Scientist: The target is a 4,5-dioxygenase from an Alphaproteobacteria bacterium.

Target sequence: MTTPDPAAIGSWHAHIYYDPETTRDRAQALREKIARAFPETLIGGWHDQPVGPHTEPMYQVVFAHALFERFLPFLAIHRDGLAILVHADSTGDHAADHTDHAIWMGQVLPIKTAQWLQGTR

Starting binder: REMELSLDEAIELSREFLIEEGLIDEDTEVADAELDLYYEVSPDLWAYQLYLTYDDGDSFFVEVYEDADGKVTIVAFPNDNQ

Backbone model:
Amino acid sequence: MTTPDPAAIGSWHAHIYYDPETTRDRAQALREKIARAFPETLIGGWHDQPVGPHTEPMYQVVFAHALFERFLPFLAIHRDGLAILVHADSTGDHAADHTDHAIWMGQVLPIKTAQWLQGTR
Amino acid sequence: REMELSLDEAIELSREFLIEEGLIDEDTEVADAELDLYYEVSPDLWAYQLYLTYDDGDSFFVEVYEDADGKVTIVAFPNDNQ
């Protein structure tokens, strides 16, 4: 078992969770604040149905490690009650990235872990 | 600088991987492919994040990484089926 070196992590993911019927407007407002304040981030599409390991609707934001110190406080302060998962992209242990090594803001949501598959070509 | 693997190639390699893992049959074809993000994970390591739906109804979250040596790593998470 290899624990990744935090200094070697190049990219981090933030997942902003919402309910399409009640809190999507708050998720939209946060998304607009992120785009304005952090143009160096990459903001993925809306997933109004759960996808992958996620059990709630969300969109993701990919950001470089160098942004970590500025971006996490911004998310914590502007999340407006939304749950947020922040995790490293370790490239080698996706289950741990989302669970053992996760940073949660607001509340810890269920994450599916058992079905990660990986192969090299 | 950019990923040498094209999106179409990444989709086909993902299909081949899923067949090898026994998650879709050899004659199953992609019905929908959504590129969510394309980015440099770290120096000389690039990734596609894809949402793939196959014509048998199965769907997957897939990440396709390519490193500086051209080594491709495919990571997948299948959606639960009923």

Colleague: All structures and outcomes here are computed rather than measured, with effects on binding inferred from models of the complex.

Scientist: What does Glu40→Asn + Phe77→Ala do to the binder?

Colleague: It ranks worse, so the starting design remains the baseline. Phe77, in the binder's fourth strand, lies against the target's Gly52, Pro53, Lys112, Thr113, Gln115 and Trp116, whereas alanine reaches only Trp116. Position 40 just grazes the target's Ser11 either way, so the lost nonpolar surface at 77 is the likelier cause.

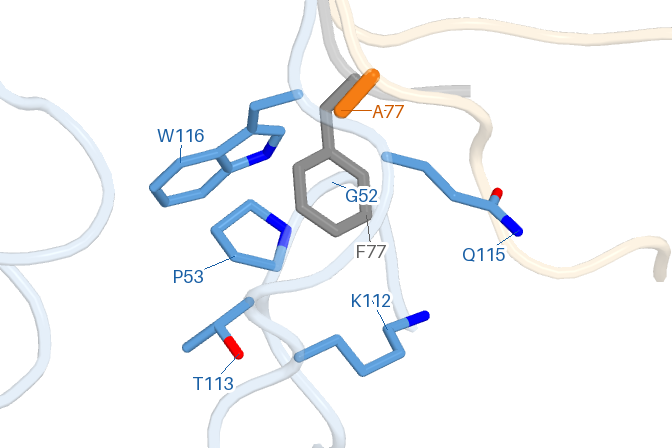
Phe77→Ala beside the target's Gly52, Pro53 and Trp116, with the old side chain in gray, the new one in orange and target residues in blue. Throughout, dashed lines are the polar contacts of just the one model drawn; a bond that most other predictions lack is treated as absent in the text.

Scientist: What about Asp36→Lys + Glu63→Gln?

Colleague: The modelled interface deteriorates sharply. Asp36, in the binder's first strand, hydrogen-bonds to the target's His47, Gln60 and Gly45 backbone. Lysine, longer and positive, keeps none of these bonds. Gln63 removes a negative charge near the target's Asp89, but any relief is apparently outweighed.

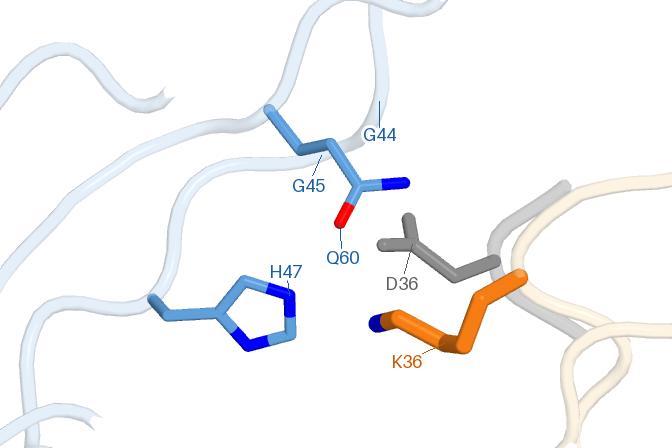
Asp36→Lys with the target's Gly45, His47 and Gln60.

Scientist: And Leu13→Ile + Tyr51→Phe?

Colleague: The ranking is essentially unchanged, and the baseline stays. In the binder's second strand, Phe51 rests against the target's His47 and Val51 as tyrosine does, suggesting the hydroxyl is dispensable. Ile13, in the first helix, makes fuller contact with the target's Arg121, but binder Glu16 loses its salt bridge there and Asp36 its bond to the target's His47.

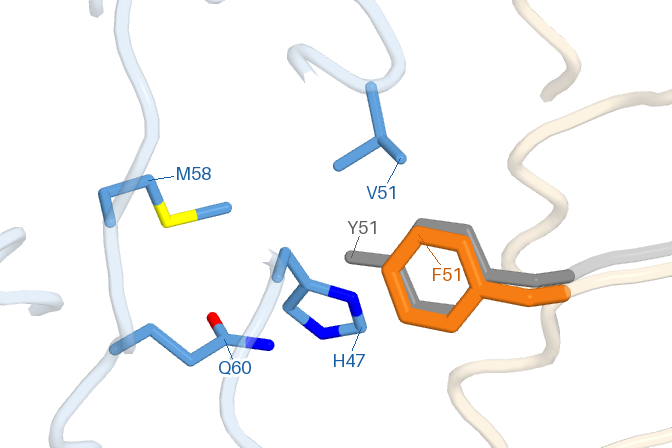
Tyr51→Phe with the target's His47 and Val51.

Scientist: How does Ile74→Lys + Asn79→Tyr fare?

Colleague: It is expected to be a much weaker binder, and the prediction finds no reliable docking position. In the baseline, Ile74 of the fourth strand pairs its backbone with the target's Gly119 and leans on Arg121. Lysine might unsettle that strand or repel the arginine, though the bulky tyrosine in the binder's following loop could also contribute.

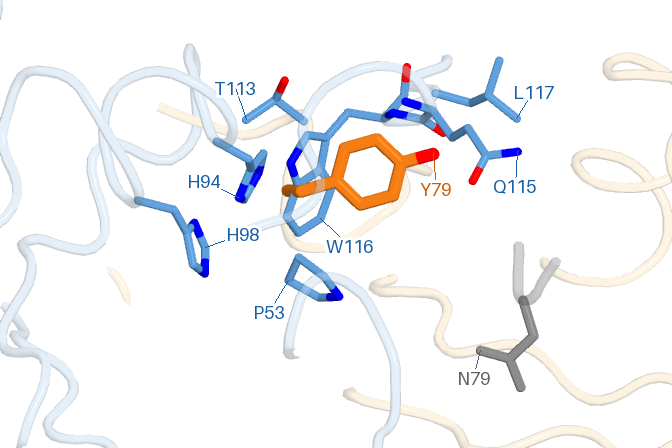
Asn79→Tyr, with the variant laid onto the earlier design's pose, shown with the target's Pro53, Gln115 and Trp116.

Scientist: What happens with Val72→Ile + Phe77→Ile?

Colleague: This variant ranks better and becomes the baseline. Ile72 keeps the backbone bond to the target's Arg121 and adds side-chain contact with it, while Ile74 gives up its own. Ile77 covers less than phenylalanine but retains the target's Gly52, Pro53, Gln115 and Trp116, so an aromatic ring seems unnecessary. Binder Glu63 also gains a hydrogen bond to the target's His94. Either mutation could be responsible.

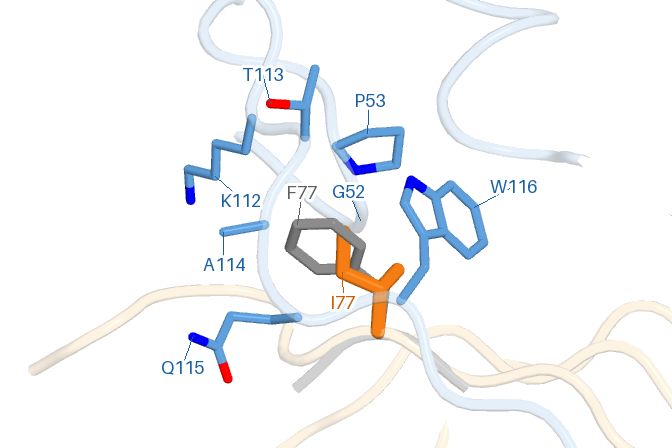
Phe77→Ile with the target's Gly52, Pro53, Gln115 and Trp116.

Scientist: What comes of Phe17→Tyr + Pro78→Ile?

Colleague: It is predicted to bind far worse. Tyr17, in the binder's first helix, keeps its contacts with the target's Leu117 through Gly119 and even adds hydrogen bonds to that stretch of backbone. However, binder positions 77 and 78 both lose the target's Gln115, and Phe61 loses its Trp116. Proline's rigidity may help shape the end of the fourth strand, and new hydrogen bonds evidently don't guarantee a gain.

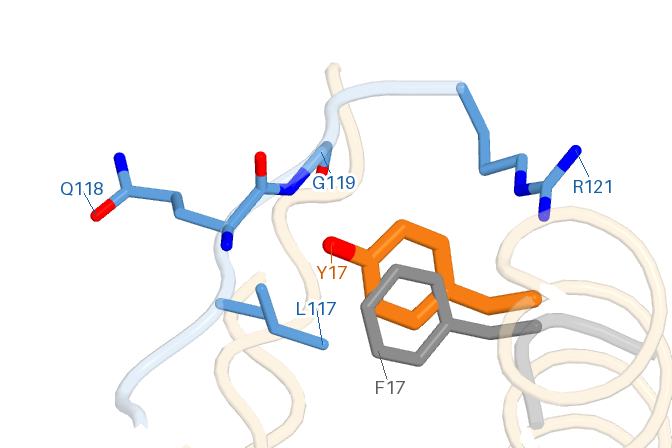
Phe17→Tyr with the target's Leu117, Gln118 and Gly119.

Scientist: Take Glu21→Phe + Glu63→His.

Colleague: That ranks worse. Phe21, in the first helix, settles against the target's Leu117. His63, in the third strand, removes the like charge near the target's Asp89 but trades a hydrogen bond with its His94 for simple contact. That bond may matter, although with several contacts gained elsewhere, the decline has no clear explanation.

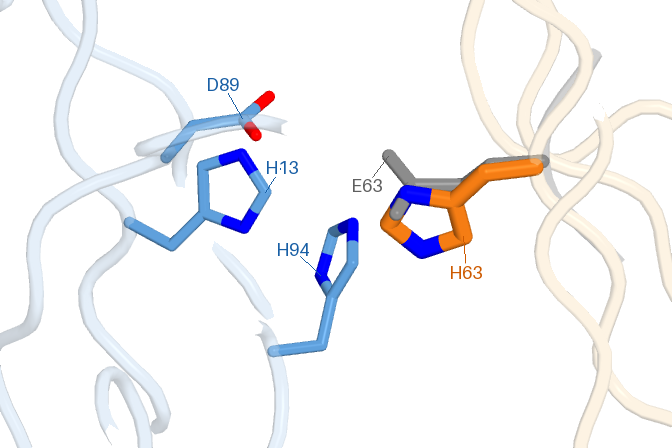
Glu63→His with the target's His13, Asp89 and His94.

Scientist: What is the result of Tyr39→Ser + Ile74→Gln?

Colleague: Predicted binding is far worse, with no dependable placement on the target. In the baseline, Tyr39 of the first strand hydrogen-bonds to the target's His13 and Asp89 while lying against its Leu42 and Val62. Serine is probably too short to do both jobs. Ile74 also turns polar again, so the blame can't be assigned.

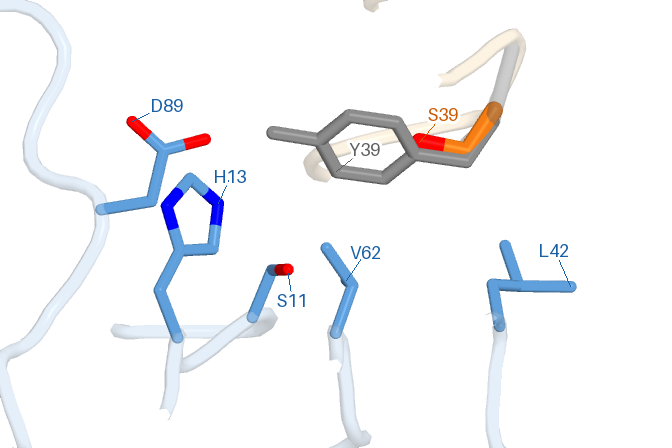
Tyr39→Ser with the target's His13, Leu42, Val62 and Asp89.

Scientist: How about Leu23→Ala + Gln49→Ile?

Colleague: It ranks about level, so neither mutation is kept. Ala23, in a binder loop, largely withdraws from the target's Leu117. Ile49, in the second strand, cannot hydrogen-bond to the target's Gln60, but binder Tyr51 picks up a bond to it, perhaps compensating.

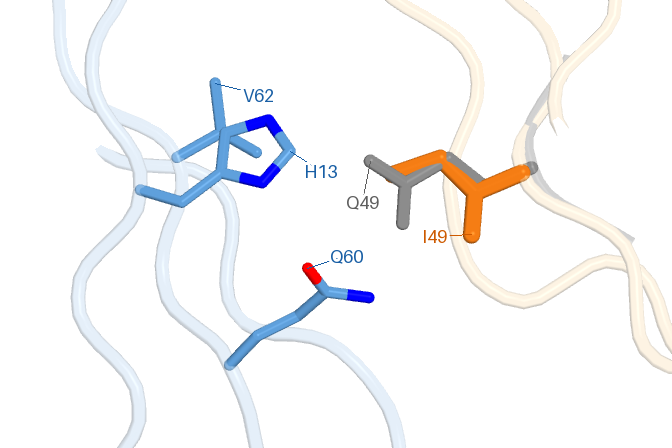
Gln49→Ile with the target's His13, Gln60 and Val62.

Scientist: And Tyr51→Leu + Ile74→Asp?

Colleague: The ranking drops steeply, and the binder's position is again uncertain. Leucine removes the ring that meets the target's His47 and Val51. Aspartate, a poor strand former, puts a charge where the binder pairs with the target's Gly119. The recurring mutation at 74 is the stronger suspect, so this says little about leucine.

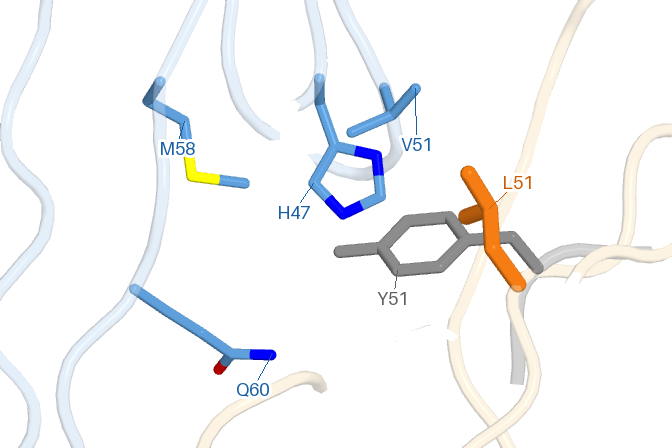
Tyr51→Leu with the target's His47 and Val51.

Scientist: What does Ile72→Leu + Ile74→Gln give?

Colleague: A much weaker binder is expected, again without a trustworthy docked model. In the baseline, these positions pair with the target's backbone at Arg121 and Gly119. Ile74's side chain makes no notable target contact there, so I infer that its branched, nonpolar shape supports the binder's own strand. That fits lysine, aspartate and glutamine all faring badly, though each comes with another mutation.

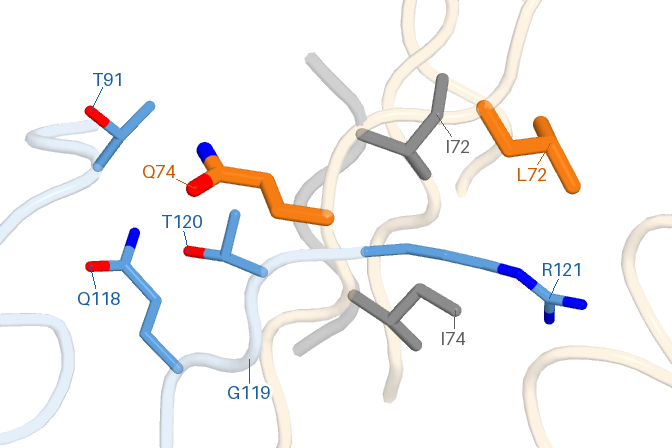
Ile72→Leu + Ile74→Gln with the target's Gly119, Thr120 and Arg121.

Scientist: What about Glu20→Trp + Leu37→His?

Colleague: The modelled interface deteriorates. Glu20, in the first helix, forms a salt bridge with the target's Arg121, whereas tryptophan finds no lasting partner. His37, in the first strand, retains leucine's contacts and hydrogen-bonds to the target's Gln60, but binder Asp36 loses its bond to that residue. The missing salt bridge may be costly, as may a polar ring beside the target's Leu42 and Val62.

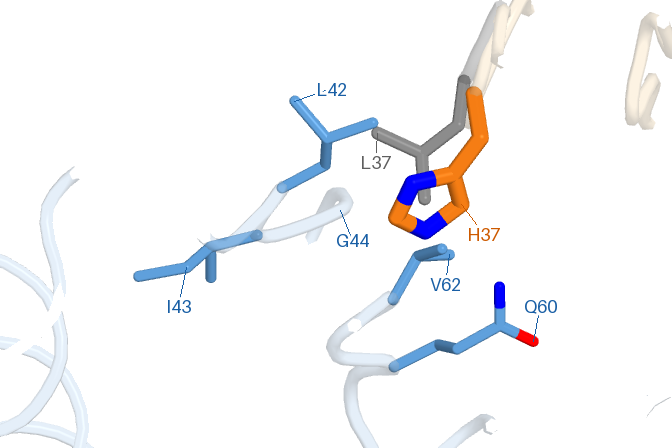
Leu37→His with the target's Leu42, Gln60 and Val62.

Scientist: How does Ile77→Asn + Asp80→Ser compare?

Colleague: It is predicted to bind worse. Asn77 still meets the target's Gly52 and Pro53 but loses Gln115 and Trp116. Position 80, in the binder's terminal loop, only brushes the target's Lys112 before and after. Together with the alanine variant, this suggests that 77 needs a sizeable nonpolar side chain.

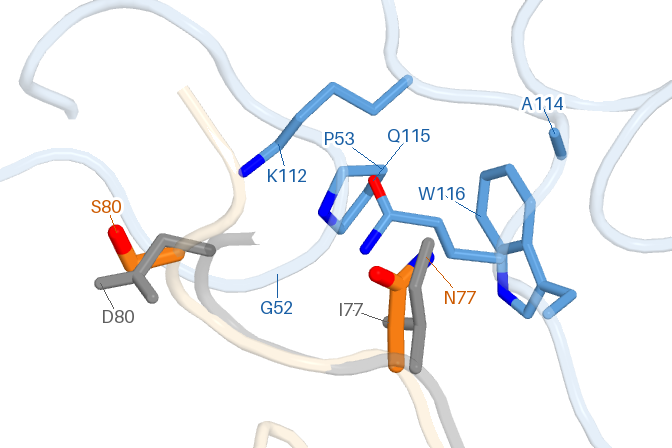
Ile77→Asn + Asp80→Ser with the target's Pro53, Lys112, Gln115 and Trp116.

Scientist: What happens with Leu37→Met + Val75→Ile?

Colleague: This variant ranks below the baseline. Met37 exchanges contact with the target's Gly44 for its Ile43, and binder Asp36 loses the bond to the target's His47. Ile75, in the fourth strand, meets the target's His94, Trp116 and Gln118 just as valine does. The fit may be sensitive to shape, but these small shifts don't settle the cause.

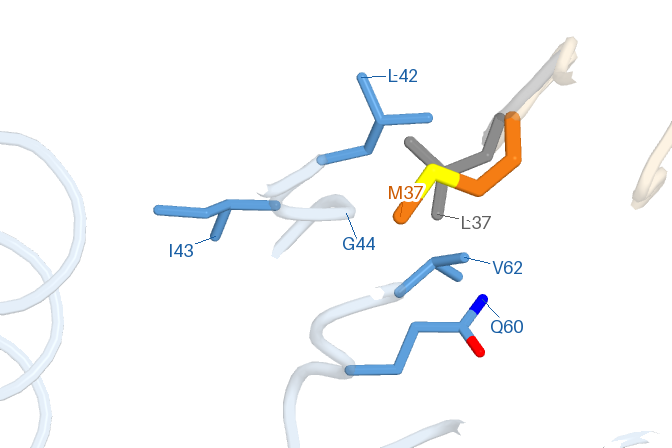
Leu37→Met with the target's Leu42, Ile43, Gly44 and Val62.

Scientist: And Glu20→Gln + Tyr51→Arg?

Colleague: A weaker binder is expected. Neutral Gln20 gives up the salt bridge to the target's Arg121, as tryptophan does. Arg51 still reaches the target's His47 and Val51, but binder Asp36 loses its hold on the target's Gly44, Gly45 and His47. Possibly the arginine draws that aspartate away, and both losses could count.

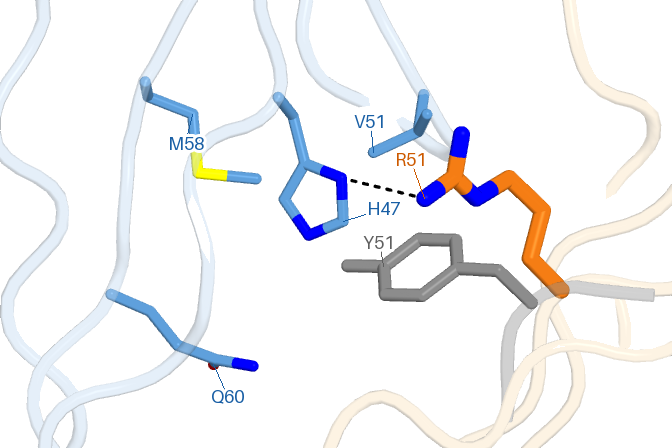
Tyr51→Arg with the target's His47, Val51 and Gln60.

Scientist: What comes of Phe17→Val + Asp80→Ala?

Colleague: The modelled interface improves, and both mutations carry forward. Where Asp80 hardly engages, Ala80 forms a backbone hydrogen bond with the target's Gly52 and nestles against its Thr55 and Lys112. Val17 touches only the target's Gly119, while binder Ala76 gains side-chain contact with its Leu117. Smaller residues may let the binder sit closer, though serine at 80, alongside Asn77, shows no such docking. Neither mutation can take sole credit.

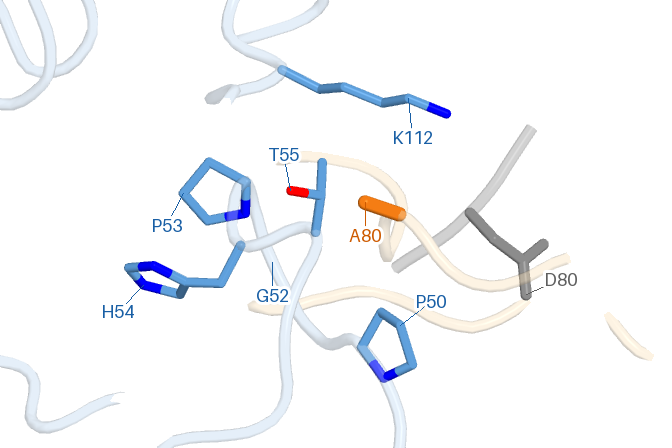
Asp80→Ala with the target's Gly52, Thr55 and Lys112.

Scientist: How does Asp36→Leu + Glu40→Arg fare?

Colleague: It ranks worse. Leucine cannot make aspartate's hydrogen bonds to the target's Gly45 and His47, and Arg40 has no consistent target contact. Along the same strand, binder Leu37 loses the target's Gly44 and Val62, and Val41 loses a bond to its Ser11. As with lysine, replacing Asp36 seems to loosen the first strand.

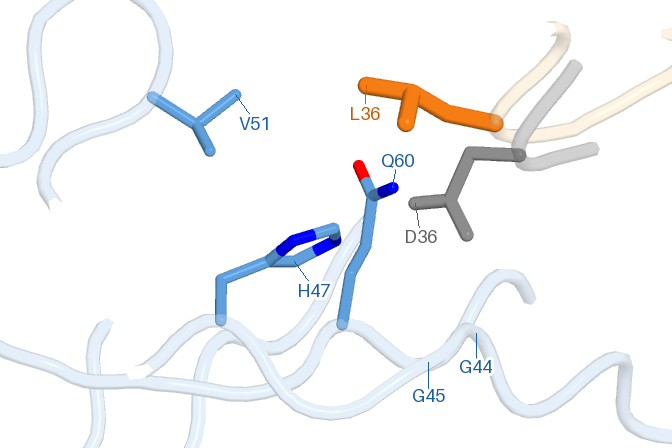
Asp36→Leu with the target's Gly45, His47 and Val51.

Scientist: What about Leu23→Ala + Phe61→Glu?

Colleague: It is predicted to bind better and becomes the baseline. Ala23 again retreats from the target's Leu117. Glu61, in the third strand, keeps contact with the target's Gly52 but loses its Trp116, so the contacts don't explain the gain. Ala23 also appears in a level-ranking variant, which hints at Glu61 without isolating it.

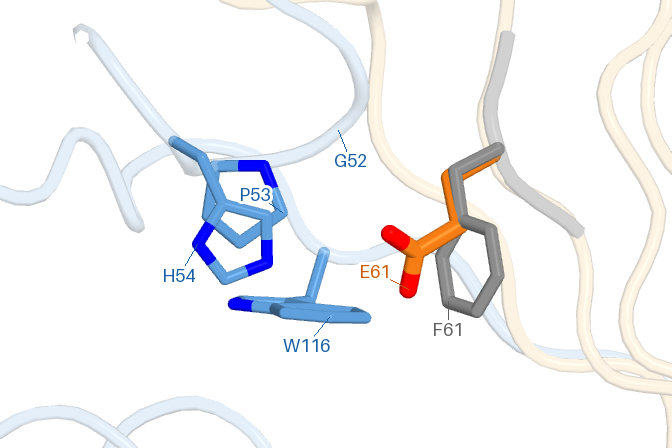
Phe61→Glu with the target's Gly52, Pro53 and Trp116.

Scientist: Which design is best overall?

Colleague: That one, carrying Phe17→Val + Leu23→Ala + Phe61→Glu + Val72→Ile + Phe77→Ile + Asp80→Ala. It ranks far better than the start, and its interface is predicted with confidence.

Final binder: REMELSLDEAIELSREVLIEEGAIDEDTEVADAELDLYYEVSPDLWAYQLYLTYDDGDSFEVEVYEDADGKITIVAIPNANQ

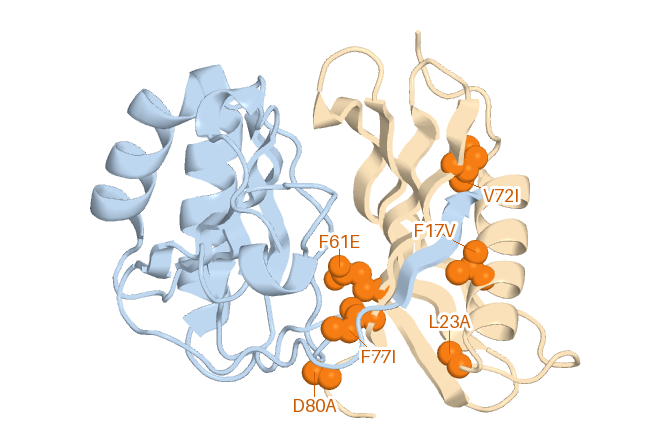
The whole final complex, with the target in pale blue, the binder in pale orange and side chains that differ from the start as orange spheres.

Scientist: So what does this target want from a binder?

Colleague: The predictions favor a strand whose positions 72, 74 and 76 pair with the target's backbone at Arg121, Gly119 and Leu117. They favor branched, nonpolar side chains along it: isoleucine at 72, 74 and 77, and valine at 75. After that come Pro78 and an alanine at 80, tucked against the target's Gly52 loop.

On the binder's first strand, the preferred set is Asp36 accepting hydrogen bonds around the target's His47, Leu37 covering its Leu42 and Val62, and Tyr39 reaching its His13 and Asp89. An aromatic ring suits binder position 51, and glutamates at 16 and 20 complement the target's Arg121. Phenylalanine is dispensable at binder positions 17 and 61.

Since the mutations come in pairs, each preference is an inference. The predictions argue against a polar or charged residue at 74 above all, and also against replacing Asp36, removing the charge at 20, or making 77 tiny or polar.